# Fitting a nanobody to a DUF3052 family protein

How does a binder grip a surface made largely of loops? The site considered here, on a DUF3052 family protein from Nocardia, mixes small residues that leave backbone exposed, acidic and basic side chains close together, and nonpolar groups from nearby strands and a helix. Any polar group covered by a binder gives up water and needs a partner in exchange, while nonpolar groups need a close fit.

The target sequence, which may be a single domain of the protein: MPVDWVVSAVERFGFARGQLVREIGCADDADREVRGRVEAITGRSLTGSGGHRCPDGLLVWLRAGEGDPVQVLLGCGEAMTARSRLWVLTPKVDRPGHLDPLAVVDAAGRAGLHRVGRVDVFDDWNATGLRLFRGQR

The starting nanobody, 119 residues long: QVQLVESGGGLVQAGGSLRLSCGASGTTISTYYMGWYRQASGKQRELVASIDTLGRTNYADSVKGRFTISRDNAKNTVYLQMNSLKPEDTAVYYCKARQLSGAVSYEYWGQGTQVTVSS

Residues are numbered sequentially along each chain, not by an antibody scheme. Every structure here is computed, and every effect on binding is a prediction from the modelled interface rather than a measurement. Each round makes a swap in the baseline, the best design so far, and compares the result with it.

## Round 1: T53S

Binder T53, in CDR2, rests against target G65 and hydrogen-bonds to its backbone. Serine keeps the hydroxyl and drops the methyl group.

The swap is predicted to boost binding, and it enters the baseline. S53 retains the old contacts and adds a backbone-to-backbone hydrogen bond with G65. In CDR3, binder L100 now meets target G25 and L62, and binder S101 hydrogen-bonds to target Q71. An unbranched side chain may let the two loops settle together more easily.

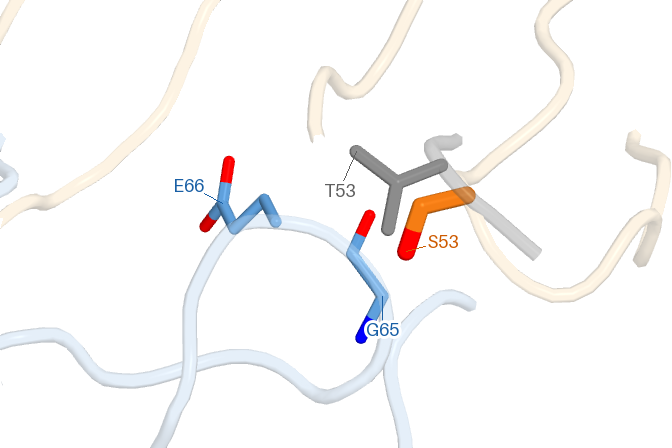
T53S beside target G65 and E66, with the old side chain in gray, the new one in orange and target residues in blue. The close-ups each come from a single predicted structure, whose polar contacts are dashed; the text goes by what most predictions agree on, which may be fewer bonds.

## Round 2: D52N

Next door in CDR2, binder D52 also lies against target G65. Asparagine has nearly the same shape but carries a neutral amide.

Predicted binding is stronger, so N52 is carried forward. It stays against G65 and gains a hydrogen bond to the backbone of target A64. An amide can donate to a backbone carbonyl, which a charged carboxylate cannot. Removing a negative charge near the acidic target E66 may also contribute.

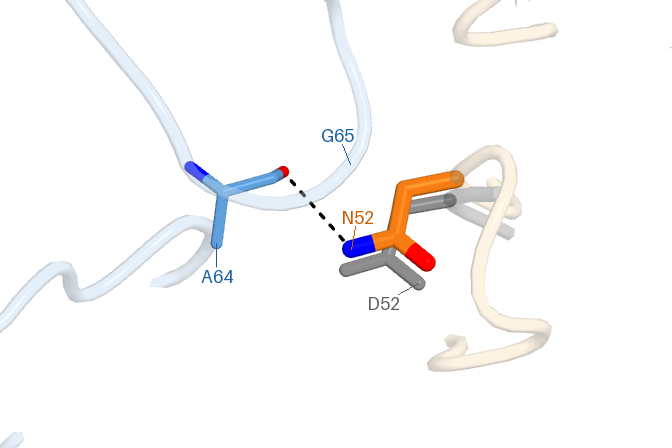
D52N with target A64 and G65.

## Round 3: Y33S

Binder Y33, in CDR1, leans on target E66. Serine replaces its aromatic ring with a much smaller polar group.

This swap is expected to hurt, and Y33 stays. S33 still touches E66, and new backbone hydrogen bonds appear elsewhere, to target G67 and G25. However, binder Y37 and K96 both lose their hold on target D28. The ring probably helps set the angle at which the nanobody sits, so removing it disturbs contacts some distance away.

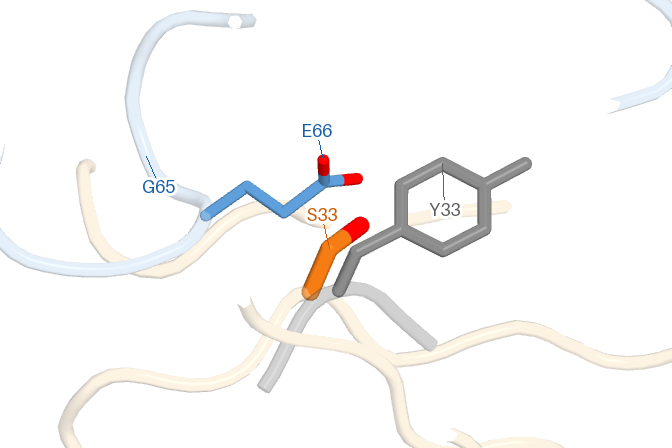
Y33S next to target G65 and E66.

## Round 4: E107Q

Binder E107, in CDR3, has no consistent contact with the target. Glutamine preserves its length and removes its charge.

By the model, this variant is more likely to bind, and Q107 joins S53 and N52 in the baseline. The new amide hydrogen-bonds to the backbone of target C26. Binder V104 lets go of target S49, and binder S105 loses hydrogen bonds to target G25 and S49, yet the trade is favorable. As in round 2, the likely explanation is that a neutral donor suits exposed backbone in an acidic neighborhood, here near target D28 and D29.

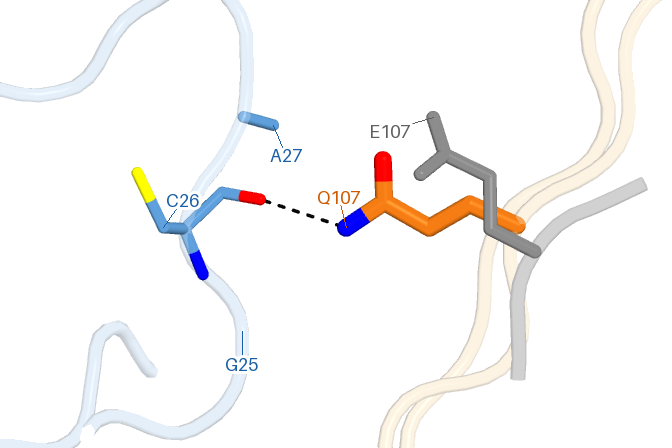
E107Q alongside target G25, C26 and A27.

## Round 5: R98H

In the baseline, binder R98 of CDR3 forms salt bridges with target D28 and E66. It also lies against target A27 and R63, despite sharing the latter's positive charge. Histidine is shorter and mostly neutral.

Predicted binding is far weaker, and the swap is dropped. H98 touches only target G25. The salt bridge from binder K96 to D28 also goes, as does the contact between binder L100 and target V72. Histidine seems to lack both the reach and the charge to link the two acidic loops.

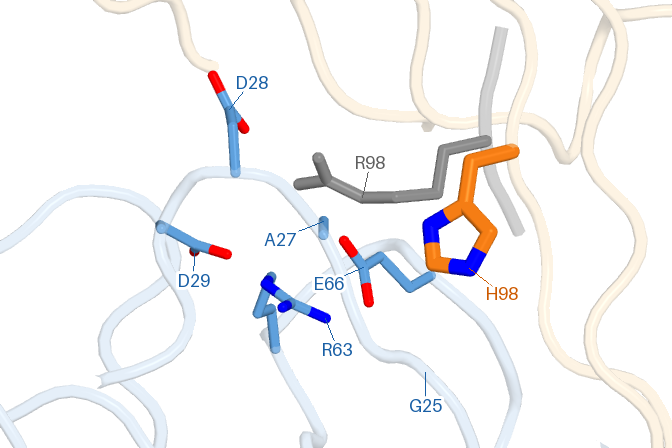
R98H among target G25, A27, D28, D29, R63 and E66.

## Round 6: K96R

Binder K96, at the base of CDR3, makes a salt bridge with target D28. Arginine keeps the positive charge but spreads it over a broad, flat group.

The model makes this variant less likely to bind, so K96 remains. R96 still pairs with D28, and the contacts do not explain the difference. Possibly the larger group fits less well around an aspartate that binder Y37 and R98 already engage.

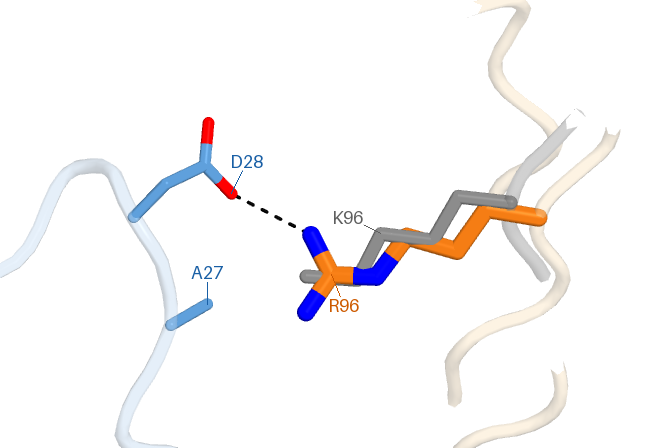
K96R with target A27 and D28.

## Round 7: G102Y

Binder G102, in CDR3, only grazes Q71 and V72 on the target helix. Tyrosine puts a large ring where there was no side chain.

The swap is predicted to diminish binding and is not kept. Y102 does lie against target Q71 and G75, so added contact is not sufficient. Glycine can adopt backbone angles that are costly for other residues, and the loop may need that freedom.

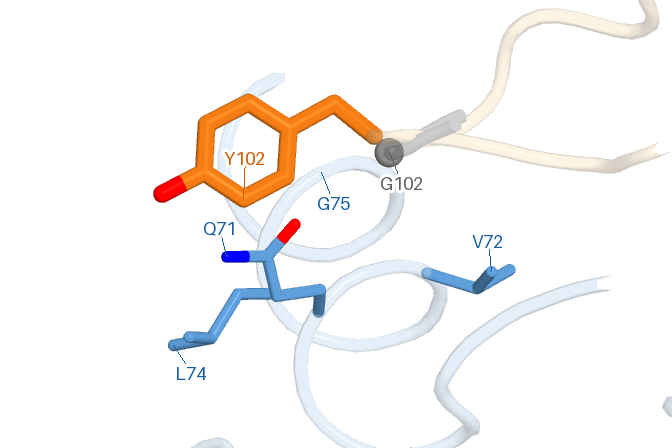
G102Y near target Q71, V72, L74 and G75.

## Round 8: N58I

Binder N58, at the end of CDR2, sits against target P96. Isoleucine offers the proline ring a nonpolar partner that branches close to the backbone.

Predicted binding weakens, and the baseline keeps N58. I58 touches P96 just as asparagine does, so the contacts give no clear reason. Its branched shape may be awkward here.

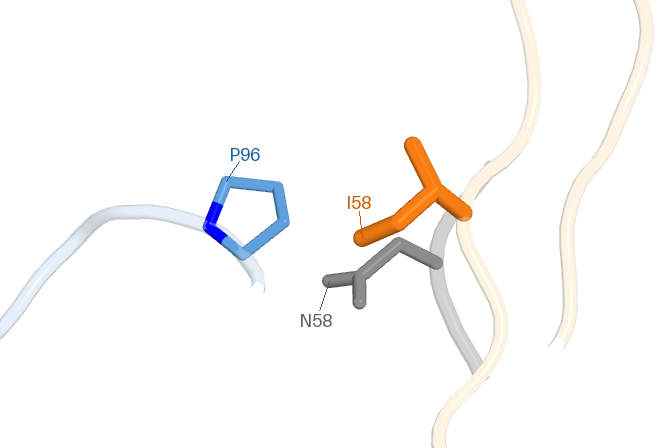
N58I facing target P96.

## Round 9: N58L

The same binder N58, resting on target P96, now becomes leucine, which branches one carbon farther out than isoleucine.

Predicted binding is about the same, and the baseline stands. L58 makes only a glancing contact with P96, but other CDR2 residues step in: N52 hydrogen-bonds to the P96 backbone, R56 lies against P96, and L54 meets target A64. These shifts may offset one another. Since leucine is tolerated, nonpolar character alone is unlikely to explain the isoleucine result.

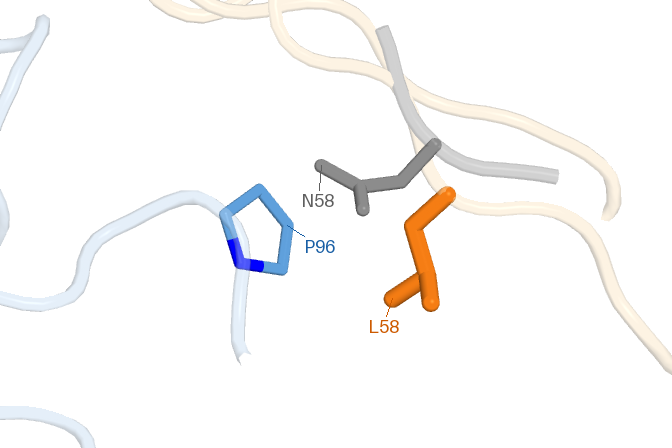
N58L beside target P96.

## Round 10: A103W

Binder A103, in CDR3, nestles against G75 and C76 of the target helix. Tryptophan replaces its methyl group with the largest side chain available.

This is expected to hurt binding, and A103 is retained. W103 keeps the old partners and also reaches target R22, I24, L58 and A79. The broader contact does not account for the outcome, although accommodating so large a ring may strain the loop or crowd the surface.

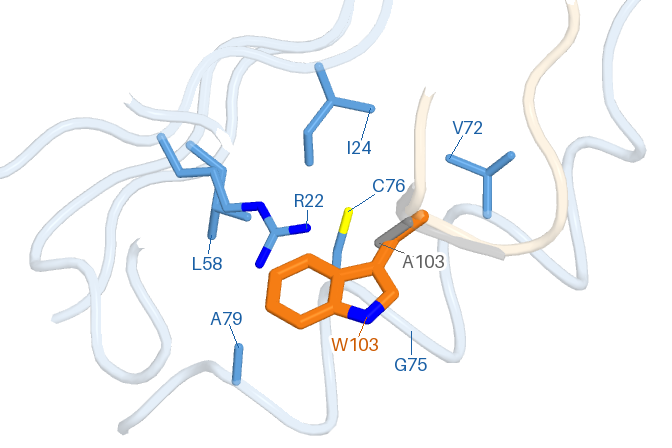
A103W with target R22, I24, L58, V72, G75, C76 and A79.

## Round 11: N58M

Binder N58, the neighbor of target P96, is swapped for methionine, which is nonpolar, flexible and unbranched.

The model sees essentially no change in binding, so N58 stays. M58 maintains the contact with P96, and binder N52, L54 and R56 gain the same contacts as with leucine. Nonpolar side chains seem to offer no advantage here, and only the one branched next to the backbone carries a penalty.

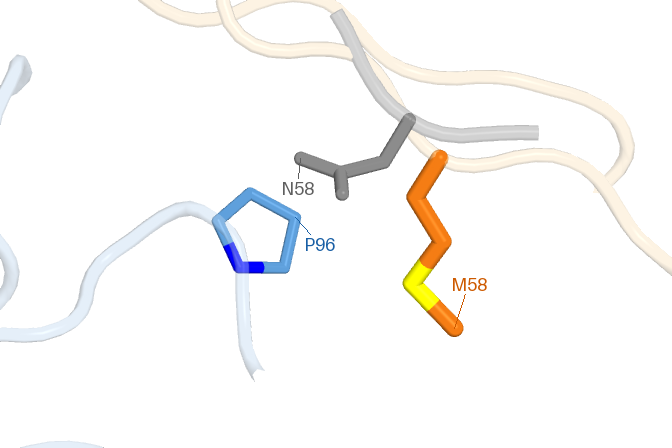
N58M next to target P96.

## Round 12: Q107H

Binder Q107 hydrogen-bonds to the backbone of target C26. Histidine can also donate a hydrogen bond, but from a shorter, stiffer side chain.

The variant is less likely to bind, by the model, and Q107 is kept. H107 merely brushes C26. Binder S105 regains its hydrogen bond to target G25, while binder K96 loses its salt bridge to target D28. The position probably needs a donor with glutamine's reach and flexibility.

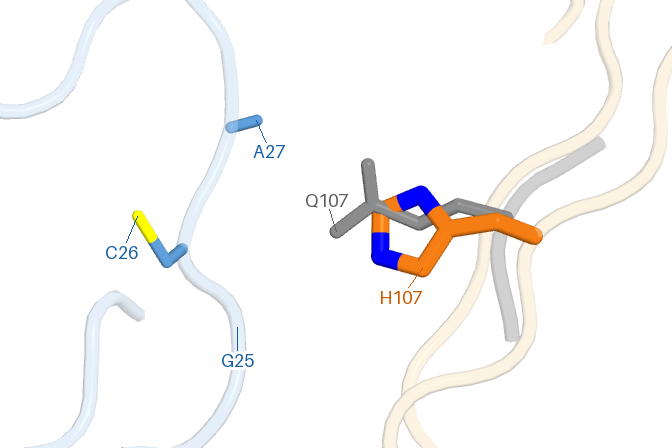
Q107H by target G25, C26 and A27.

## Round 13: L100R

Binder L100, in CDR3, fits against target I24 and V72, and its backbone hydrogen-bonds to that of target E66. Arginine brings extra length and a positive charge.

Predicted binding drops sharply, and the swap is rejected. The model cannot place this variant on the target with confidence, so no new contacts can be read. A plausible cause is that a charged group is costly to bury in a nonpolar patch, especially with target R63 nearby.

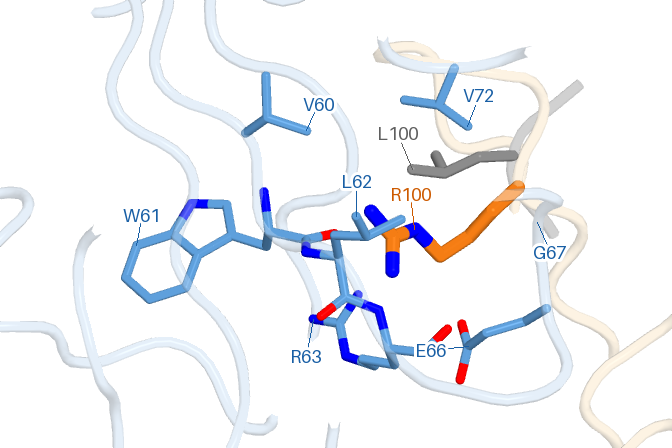
L100R, laid onto the baseline's pose, with target V60, W61, L62, R63, E66, G67 and V72.

## Round 14: R98K

Binder R98 links target D28 and E66 while touching A27 and R63. Lysine keeps the charge on a slightly shorter side chain with a compact tip.

The swap is predicted to diminish binding greatly, so R98 stays. K98 pairs with E66 and remains near the like charge of R63, but it no longer reaches D28. Binder Y37 and K96 lose D28 as well. Charge alone is evidently not enough, and arginine's wide guanidinium group is probably what lets it serve both acids.

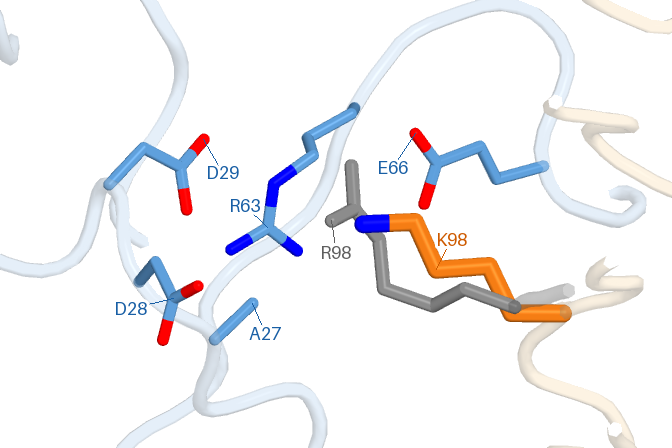
R98K amid target A27, D28, D29, R63 and E66.

## Round 15: S53T

Binder S53 lies against target G65 and hydrogen-bonds to it through both side chain and backbone. Threonine restores the starting residue, now in the presence of N52 and Q107.

Predicted binding is weaker, and S53 remains. T53 keeps all the G65 contacts, so the visible differences lie in CDR3. Binder S105 regains its bond to target G25, but R98 loses contact with target R63, and L100 loses both target I24 and its backbone bond to E66. Together with round 1, this suggests that the methyl group affects how the whole binder seats.

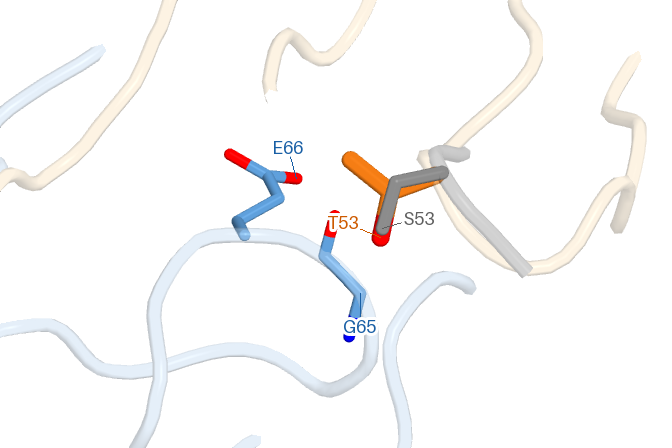
S53T with target G65 and E66.

## Round 16: R98N

Binder R98, with its salt bridges to target D28 and E66, becomes the short, neutral asparagine.

This swap is expected to hurt badly, and it is discarded. N98 touches E66 but forms no salt bridge. Binder L100 picks up contacts with target G25 and E66, while binder L54 leaves target G65, and Y37 and K96 lose their bonds to D28. All three replacements for R98 also break the K96 salt bridge, which suggests that arginine organizes this part of the interface.

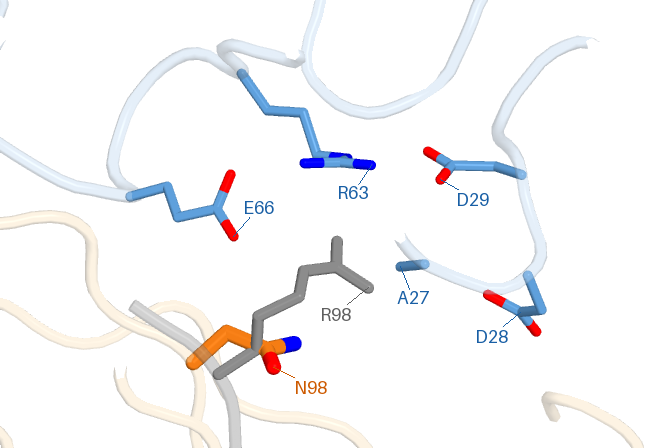
R98N among target A27, D28, D29, R63 and E66.

## The resulting design

The best design overall carries D52N+T53S+E107Q. Its predicted binding is far stronger than that of the starting nanobody, and its interface is modelled with confidence.

Its sequence: QVQLVESGGGLVQAGGSLRLSCGASGTTISTYYMGWYRQASGKQRELVASINSLGRTNYADSVKGRFTISRDNAKNTVYLQMNSLKPEDTAVYYCKARQLSGAVSYQYWGQGTQVTVSS

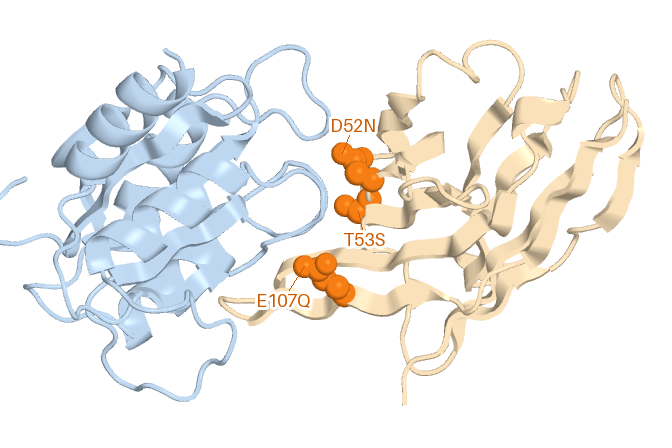
The whole final complex, with the target in pale blue, the binder in pale orange and the side chains that differ from the start as orange spheres.

## What this target wants

The predictions favor an interface centered on target D28 and E66. Binder position 98 needs arginine to span them, supported by lysine at 96 and Y37 on the D28 side and by the ring of Y33 against E66. Binder L100 supplies a nonpolar partner for target I24 and V72.

Exposed target backbone is best met by neutral donors of the right size: asparagine at binder position 52 for A64, serine at 53 for G65, and glutamine at 107 for C26. Near the target helix, the model prefers the small G102 and A103. Binder position 58 is more forgiving, accepting asparagine, leucine or methionine.

The predictions argue against acids at binder positions 52 and 107, branching next to the backbone at 53 and 58, arginine at 96 or 100, histidine at 107, and large rings at 102 and 103. They also warn against changes that loosen the hold on target D28, even when new contacts appear elsewhere.